Substitutions in a nanobody directed at a GNAT family acetyltransferase

The target is a GNAT family acetyltransferase from Pseudomonadota, possibly one domain of a longer protein. The binder is a 113-residue nanobody, numbered sequentially rather than by an antibody scheme. All structures and binding effects described here are computed, and none is measured.

Target sequence: MQTIVEIEASHVPEVVALWEEAGLAHPWNDSERDIRLALSHPTNVIFGAREDDGTLVGTIMTGFDGHRGWIYSLAVADSQRGKGTGKRLVQSAETWLAGQGAPVVRLLVQGSNAKAAGFYEACGYERGDFIAFGKKLDSGA

Starting nanobody: DVQLVESGGGLVQPGGSLRLSCAASESNYLRGVTAWYRQGPGEQRELVAVINRGDLTLYADSVKGRFTISRDNAKNMVYLLMSNLRPEDTAVYYCNRVASGPWGQGTQVTVSS

Backbone model:
Amino acid sequence: MQTIVEIEASHVPEVVALWEEAGLAHPWNDSERDIRLALSHPTNVIFGAREDDGTLVGTIMTGFDGHRGWIYSLAVADSQRGKGTGKRLVQSAETWLAGQGAPVVRLLVQGSNAKAAGFYEACGYERGDFIAFGKKLDSGA
Amino acid sequence: DVQLVESGGGLVQPGGSLRLSCAASESNYLRGVTAWYRQGPGEQRELVAVINRGDLTLYADSVKGRFTISRDNAKNMVYLLMSNLRPEDTAVYYCNRVASGPWGQGTQVTVSS
Repeated sequence: MQTIVEIEASHVPEVVALWEEAGLAHPWNDSERDIRLALSHPTNVIFGAREDDGTLVGTIMTGFDGHRGWIYSLAVADSQRGKGTGKRLVQSAETWLAGQGAPVVRLLVQGSNAKAAGFYEACGYERGDFIAFGKKLDSGA
Repeated sequence: DVQLVESGGGLVQPGGSLRLSCAASESNYLRGVTAWYRQGPGEQRELVAVINRGDLTLYADSVKGRFTISRDNAKNMVYLLMSNLRPEDTAVYYCNRVASGPWGQGTQVTVSS
């Protein structure tokens, strides 16, 4: 039986390690910074899935920007295939976002990642036709 | 099933040092994202140190600056060097790959004045 819990700052090294184990290709320093920044704002939350023995096997990072809800990251260990862990994490984020007043939730999936796209479609998400643009902000900007 | 053997624990006075060792029955098991955990009586197992495949490390705030995780791929070993030990470091220490089971028996570290 898995328990869904809220991630706190004391758990950051464990979450960073899980993200690498789950195949998220981020440098550890960038991941640690992103997680700590998200936890520092009340508009964001990270939920974790823990096994009965306390092992962290999945996380979802979600936030409400005052306009829309977002799923920023979903990490599920390969050991969880077929157990519905990802769906339960998505449902937890949706419940939290609805409580914040978000009218919709959105997310981005790399175009080449058919597995992730299929997962979210099975969760009831619709493909969009938007193009994402980004720009790195310098520390002195 | 992989078998994990932790060793190097013992009784030590506050301020002392210990080096824990971790071996796995499969030679490549500990080359993954590998961590040391500890578990006090009645508590859940908590991660204290982690080392990734590229040897980058992260530590729980409670042990940062005092503990060092390392790996020797030639010997298929992972280590935890514990320095400046405190009574609150008393626990059974376990190693494993992150998000994995099964677990070893662990090694007891007792820090008492």

The site centres on a target helix that presents nonpolar P13, V16, A17 and L18 alongside acidic E14, E20 and E21. Nearby lie W28, E32, S79 and an acidic loop around D53. In the starting model, binder V33, V50, L58 and V98 rest on the helix, N52 hydrogen-bonds to target E20, and R53 and R97 form salt bridges with target E21. Each round modifies the current lead, initially this design, and is compared with it.

Round 1. A99G, in CDR3, is predicted to impair binding. The alanine only grazes target L18, T55, L56, A77 and S79, whereas glycine makes a backbone hydrogen bond to S79. Losing the methyl group and loosening the loop may cost more than that bond returns. Alanine stays.

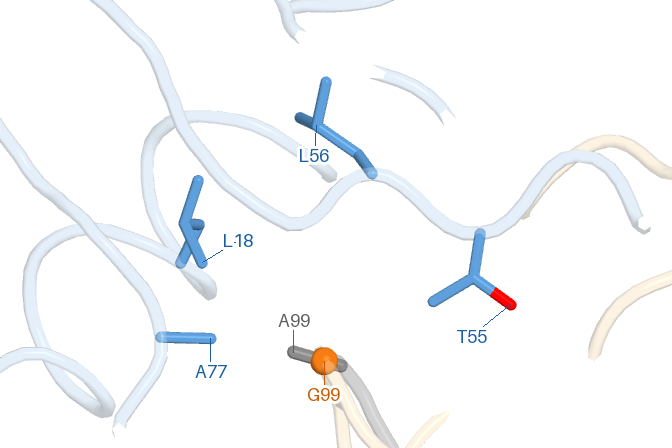
A99G near target L18, T55, L56 and A77, with the old side chain gray, the new one orange and target residues blue. Only one of the repeated predictions is pictured each time, with dashes for its possible hydrogen bonds; the text counts only contacts that most of the models share.

Round 2. N52Y, in CDR2, underperforms in silico. The asparagine hydrogen-bonds to target E20 and lies against E20 and W28; with tyrosine, the model cannot place the nanobody reliably. A rigid aromatic ring may be unable to fit here while keeping the polar link to E20. The lead is unchanged.

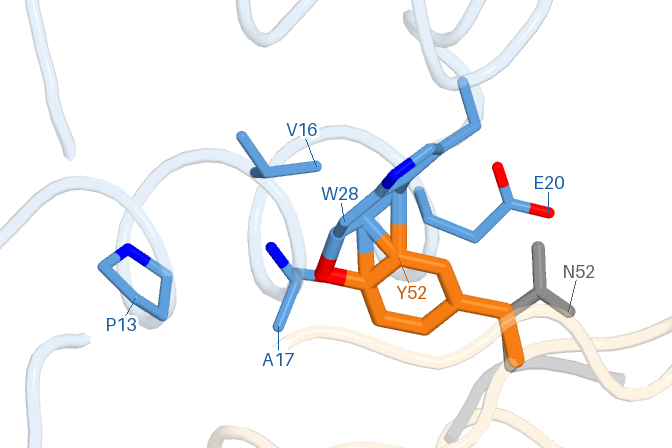
N52Y with target P13, V16, A17, E20 and W28.

Round 3. L58I, also in CDR2, makes the nanobody less likely to bind, by the model. Both isomers contact target P13, V16 and W28, but the salt bridge between binder R97 and target E21 disappears. Branching closer to the backbone may shift how the nanobody sits. Leucine is kept.

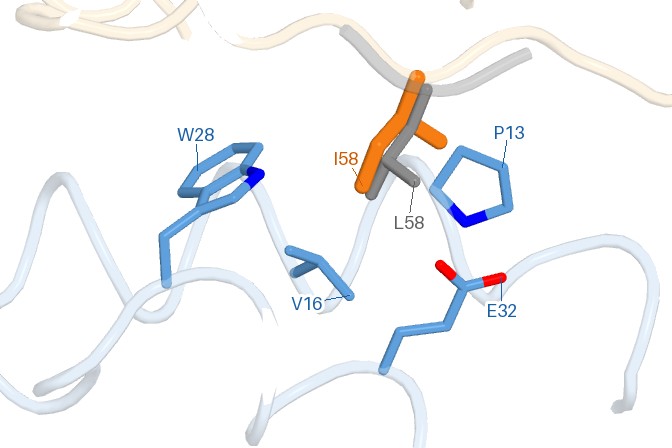
L58I with target P13, V16, W28 and E32.

Round 4. Y59F/V98P, in CDR2 and CDR3 respectively, is predicted to improve binding. Either ring at 59 only brushes target P13. At 98, valine contacts target A17 and L18, while proline contacts A17 and E21. In the framework, binder Q44 now meets target G54, and binder R45 gains a backbone-to-backbone hydrogen bond with target D53, although binder N52 loses its bond to E20. Proline may stiffen CDR3 usefully, but neither substitution can be credited alone. Both enter the current lead.

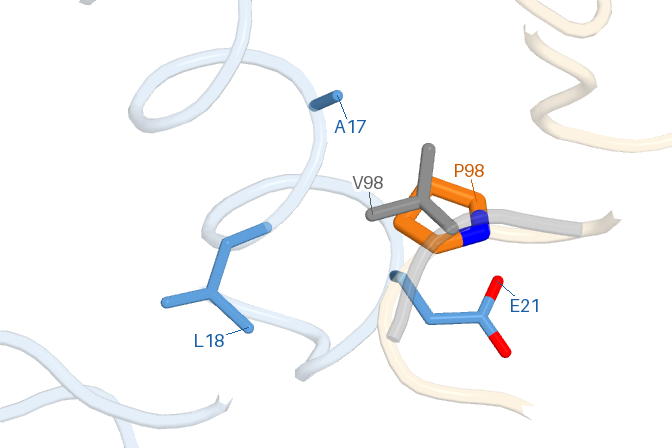
V98P with target A17, L18 and E21.

Round 5. V50I, in CDR2, is predicted to be very harmful. Isoleucine touches target A17 and W28 just as valine does, yet the new framework contacts of Q44 and R45 are lost. Space against the helix seems so tight that one extra carbon displaces the nanobody. Valine remains.

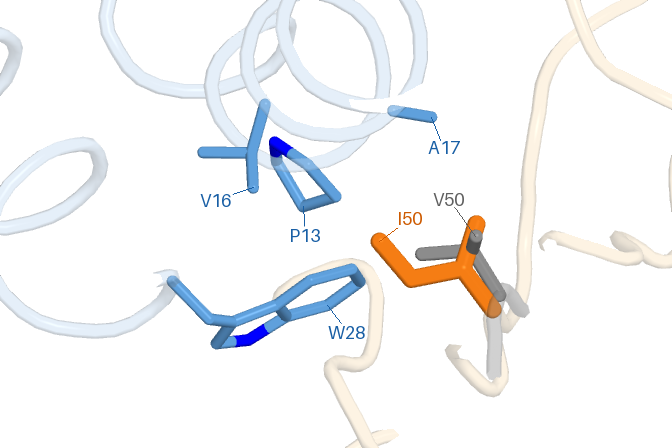
V50I with target P13, V16, A17 and W28.

Round 6. N52R outperforms the current lead in silico. Asparagine at this stage contacts only target W28, whereas arginine lies along V16 and E20 and forms a salt bridge with E20. Binder V50, L56 and L58 also lose contact with W28, which suggests that the tryptophan is dispensable. A flexible, positive side chain probably suits this acidic spot better than asparagine or tyrosine. R52 is carried forward.

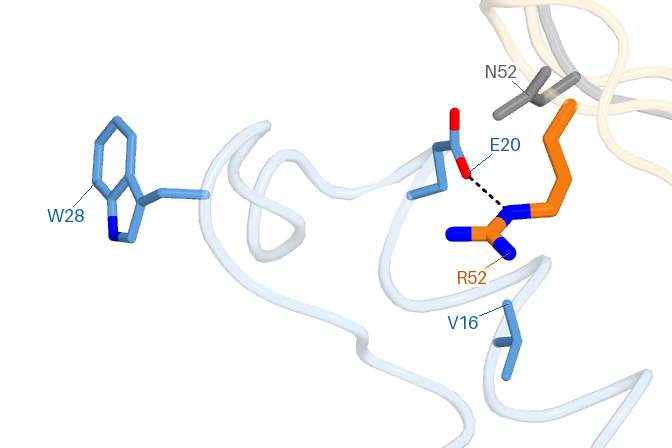
N52R with target V16, E20 and W28.

Round 7. G54Q, in CDR2, is predicted to be harmless, leaving binding about the same. Neither residue makes a lasting contact with the target, which fits a position outside the interface. The lead keeps glycine.

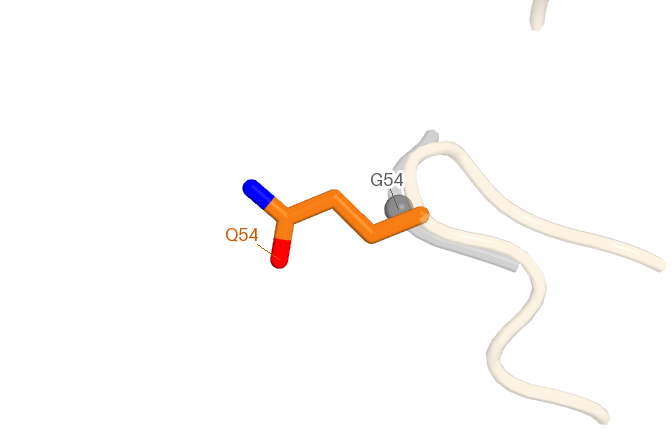
G54Q, with no target residue close enough to be drawn.

Round 8. V50Y underperforms severely in silico. Valine sits against target A17, and with tyrosine no dependable binding arrangement emerges. As with isoleucine, the likely cause is too much volume against the helix, and the substitution is dropped.

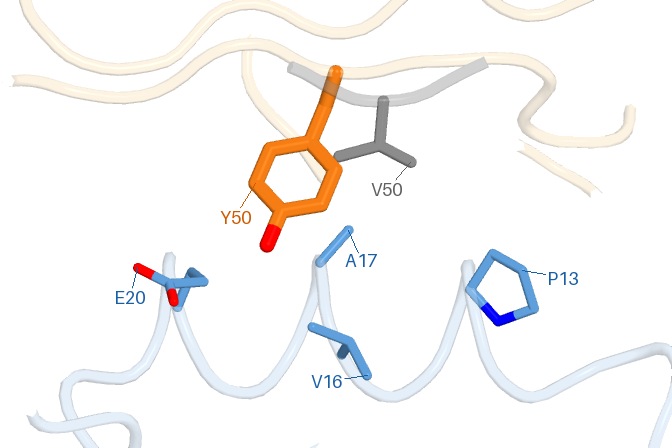
V50Y with target P13, V16, A17 and E20.

Round 9. With V33F, in CDR1, the nanobody is far less likely to bind, by the model. Valine contacts target A17 and E20, while the phenylalanine variant has no convincing position on the target. The helix probably comes too close to admit a ring. Valine is retained.

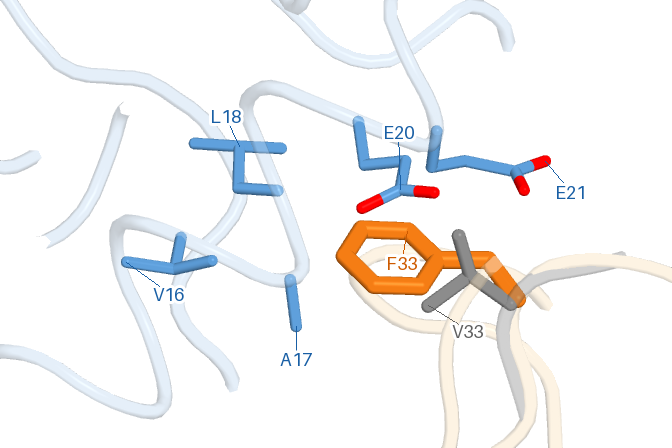
V33F, laid onto the earlier design's pose, with target V16, A17, L18, E20 and E21.

Round 10. L58D is predicted to be harmful. Leucine covers target P13 and V16; aspartate keeps only P13 and brings a negative charge near target E32. Reduced nonpolar contact and charge repulsion may both contribute. The current lead stands.

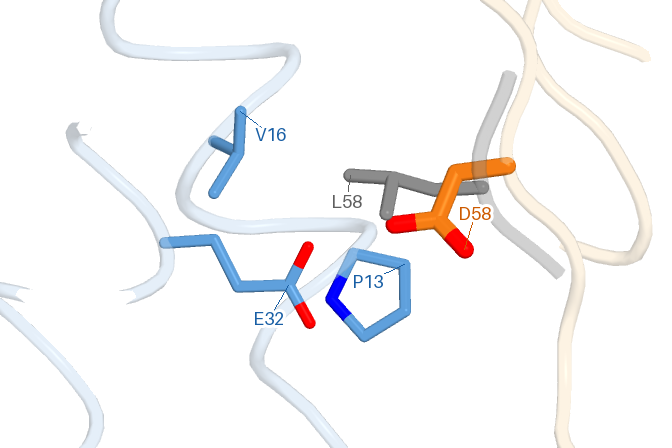
L58D with target P13, V16 and E32.

Round 11. L56E, in CDR2, is predicted to be helpful. The binder's leucine has no persistent target contact by now, and the glutamate sits near the like-charged target E32. These contacts do not explain the gain. E56 joins the current lead.

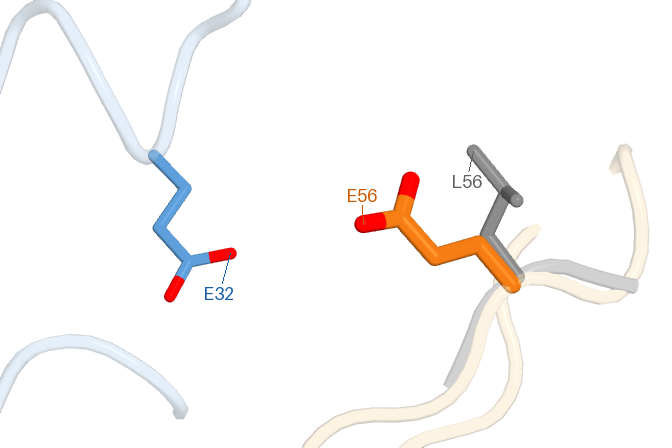
L56E with target E32.

Round 12. R52N/F59Y, which restores two starting residues, is predicted to impair binding greatly. Asparagine hydrogen-bonds to target E20 and touches W28, but arginine's salt bridge and V16 contact are gone. Residue 59 still only skims P13. Binder V33 also loses target E21, and binder Q44 and R45 lose their contact and backbone bond, respectively, with target D53. Round 6 points to arginine's removal as a likely cause, though F59Y may share in it. The lead keeps R52 and F59.

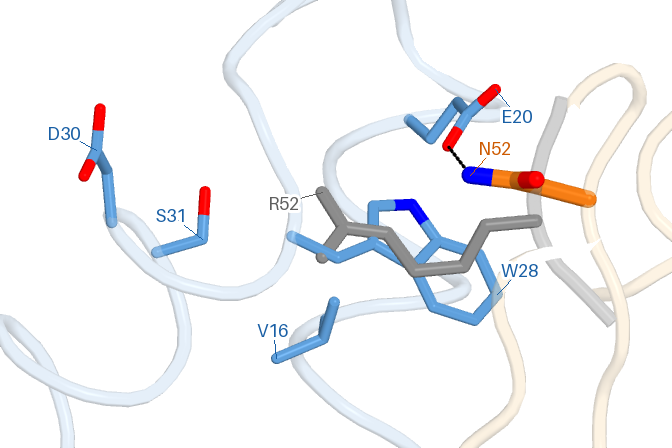
R52N with target V16, E20, W28, D30 and S31.

Round 13. V33L/L58F falls far below the current lead in silico. In the lead, V33 contacts target A17, E20 and E21, and L58 contacts P13 and V16. With both enlarged, the model finds no trustworthy complex. Crowding is plausible, but this round cannot say at which position. Neither substitution is adopted.

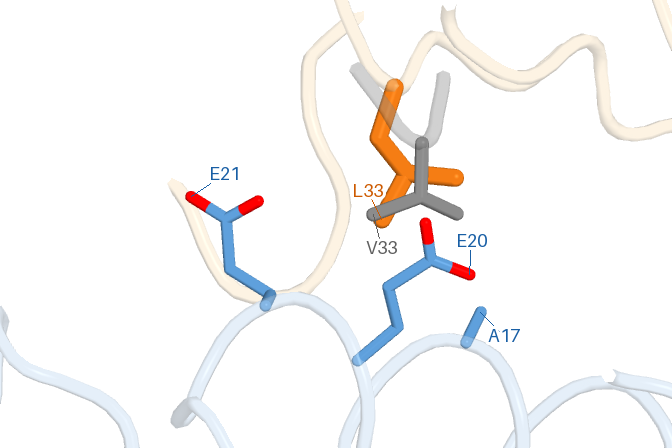
V33L with target A17, E20 and E21.

Round 14. L58F alone is predicted to weaken binding drastically. Leucine's fit against target P13 and V16 again gives way to an uncertain placement, probably because the ring is too bulky. This substitution is enough to account for round 13, leaving the effect of V33L unknown. Leucine stays.

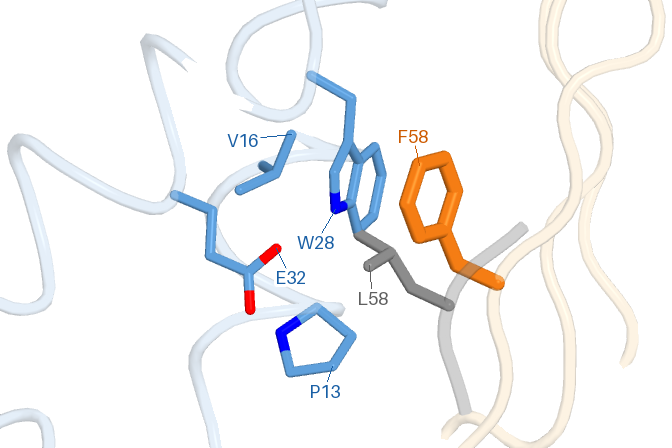
L58F with target P13, V16, W28 and E32.

Round 15. A99W leaves the nanobody much less likely to bind, by the model. Alanine in the current lead rests on target V57 and makes a backbone hydrogen bond to S79; with tryptophan, the model settles on no reliable complex. Taken with the glycine result, this suggests room for a methyl group but not a large ring. Alanine is kept.

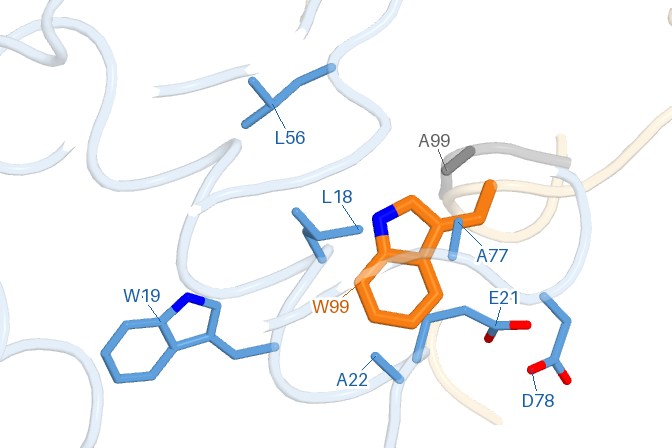
A99W, laid onto the earlier design's pose, with target L18, W19, E21, A22, L56, A77 and D78.

The best design is the lead from round 11, carrying N52R/L56E/Y59F/V98P. It far outperforms the starting nanobody in silico, and its interface is modelled with confidence.

Final nanobody: DVQLVESGGGLVQPGGSLRLSCAASESNYLRGVTAWYRQGPGEQRELVAVIRRGDETLFADSVKGRFTISRDNAKNMVYLLMSNLRPEDTAVYYCNRPASGPWGQGTQVTVSS

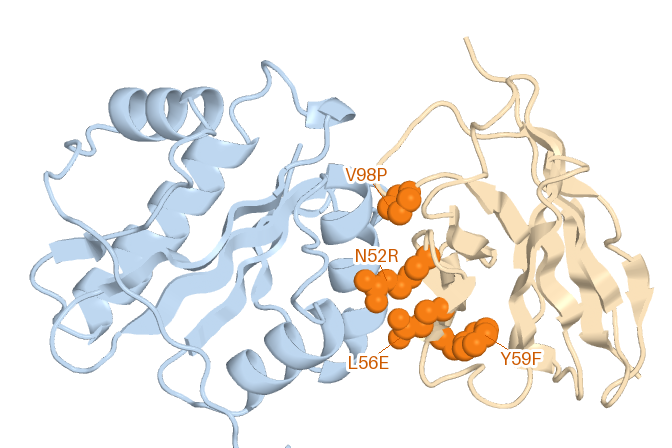
The whole final complex, with the target pale blue, the binder pale orange and the side chains that differ from the start as orange spheres.

The predictions favor compact nonpolar side chains against the target helix: binder V33 and V50 over A17, and L58 over P13 and V16. Around them they favor positive charge, with binder R52 and R53 pairing with target E20 and R97 with E21, although only position 52 is tested directly. CDR3 is best served by alanine at 99, beside target V57 and S79, and by P98, whose predicted benefit is seen only together with F59. Framework Q44 and R45 hold the target loop around D53, and L47 meets target E14. Binder position 54 tolerates glutamine, and glutamate at 56 is favored for reasons that remain unclear.

By these predictions, a design should avoid the aromatic residues tried at 33, 50, 52, 58 and 99, even one added carbon at 50, isoleucine or aspartate at 58, and glycine at 99.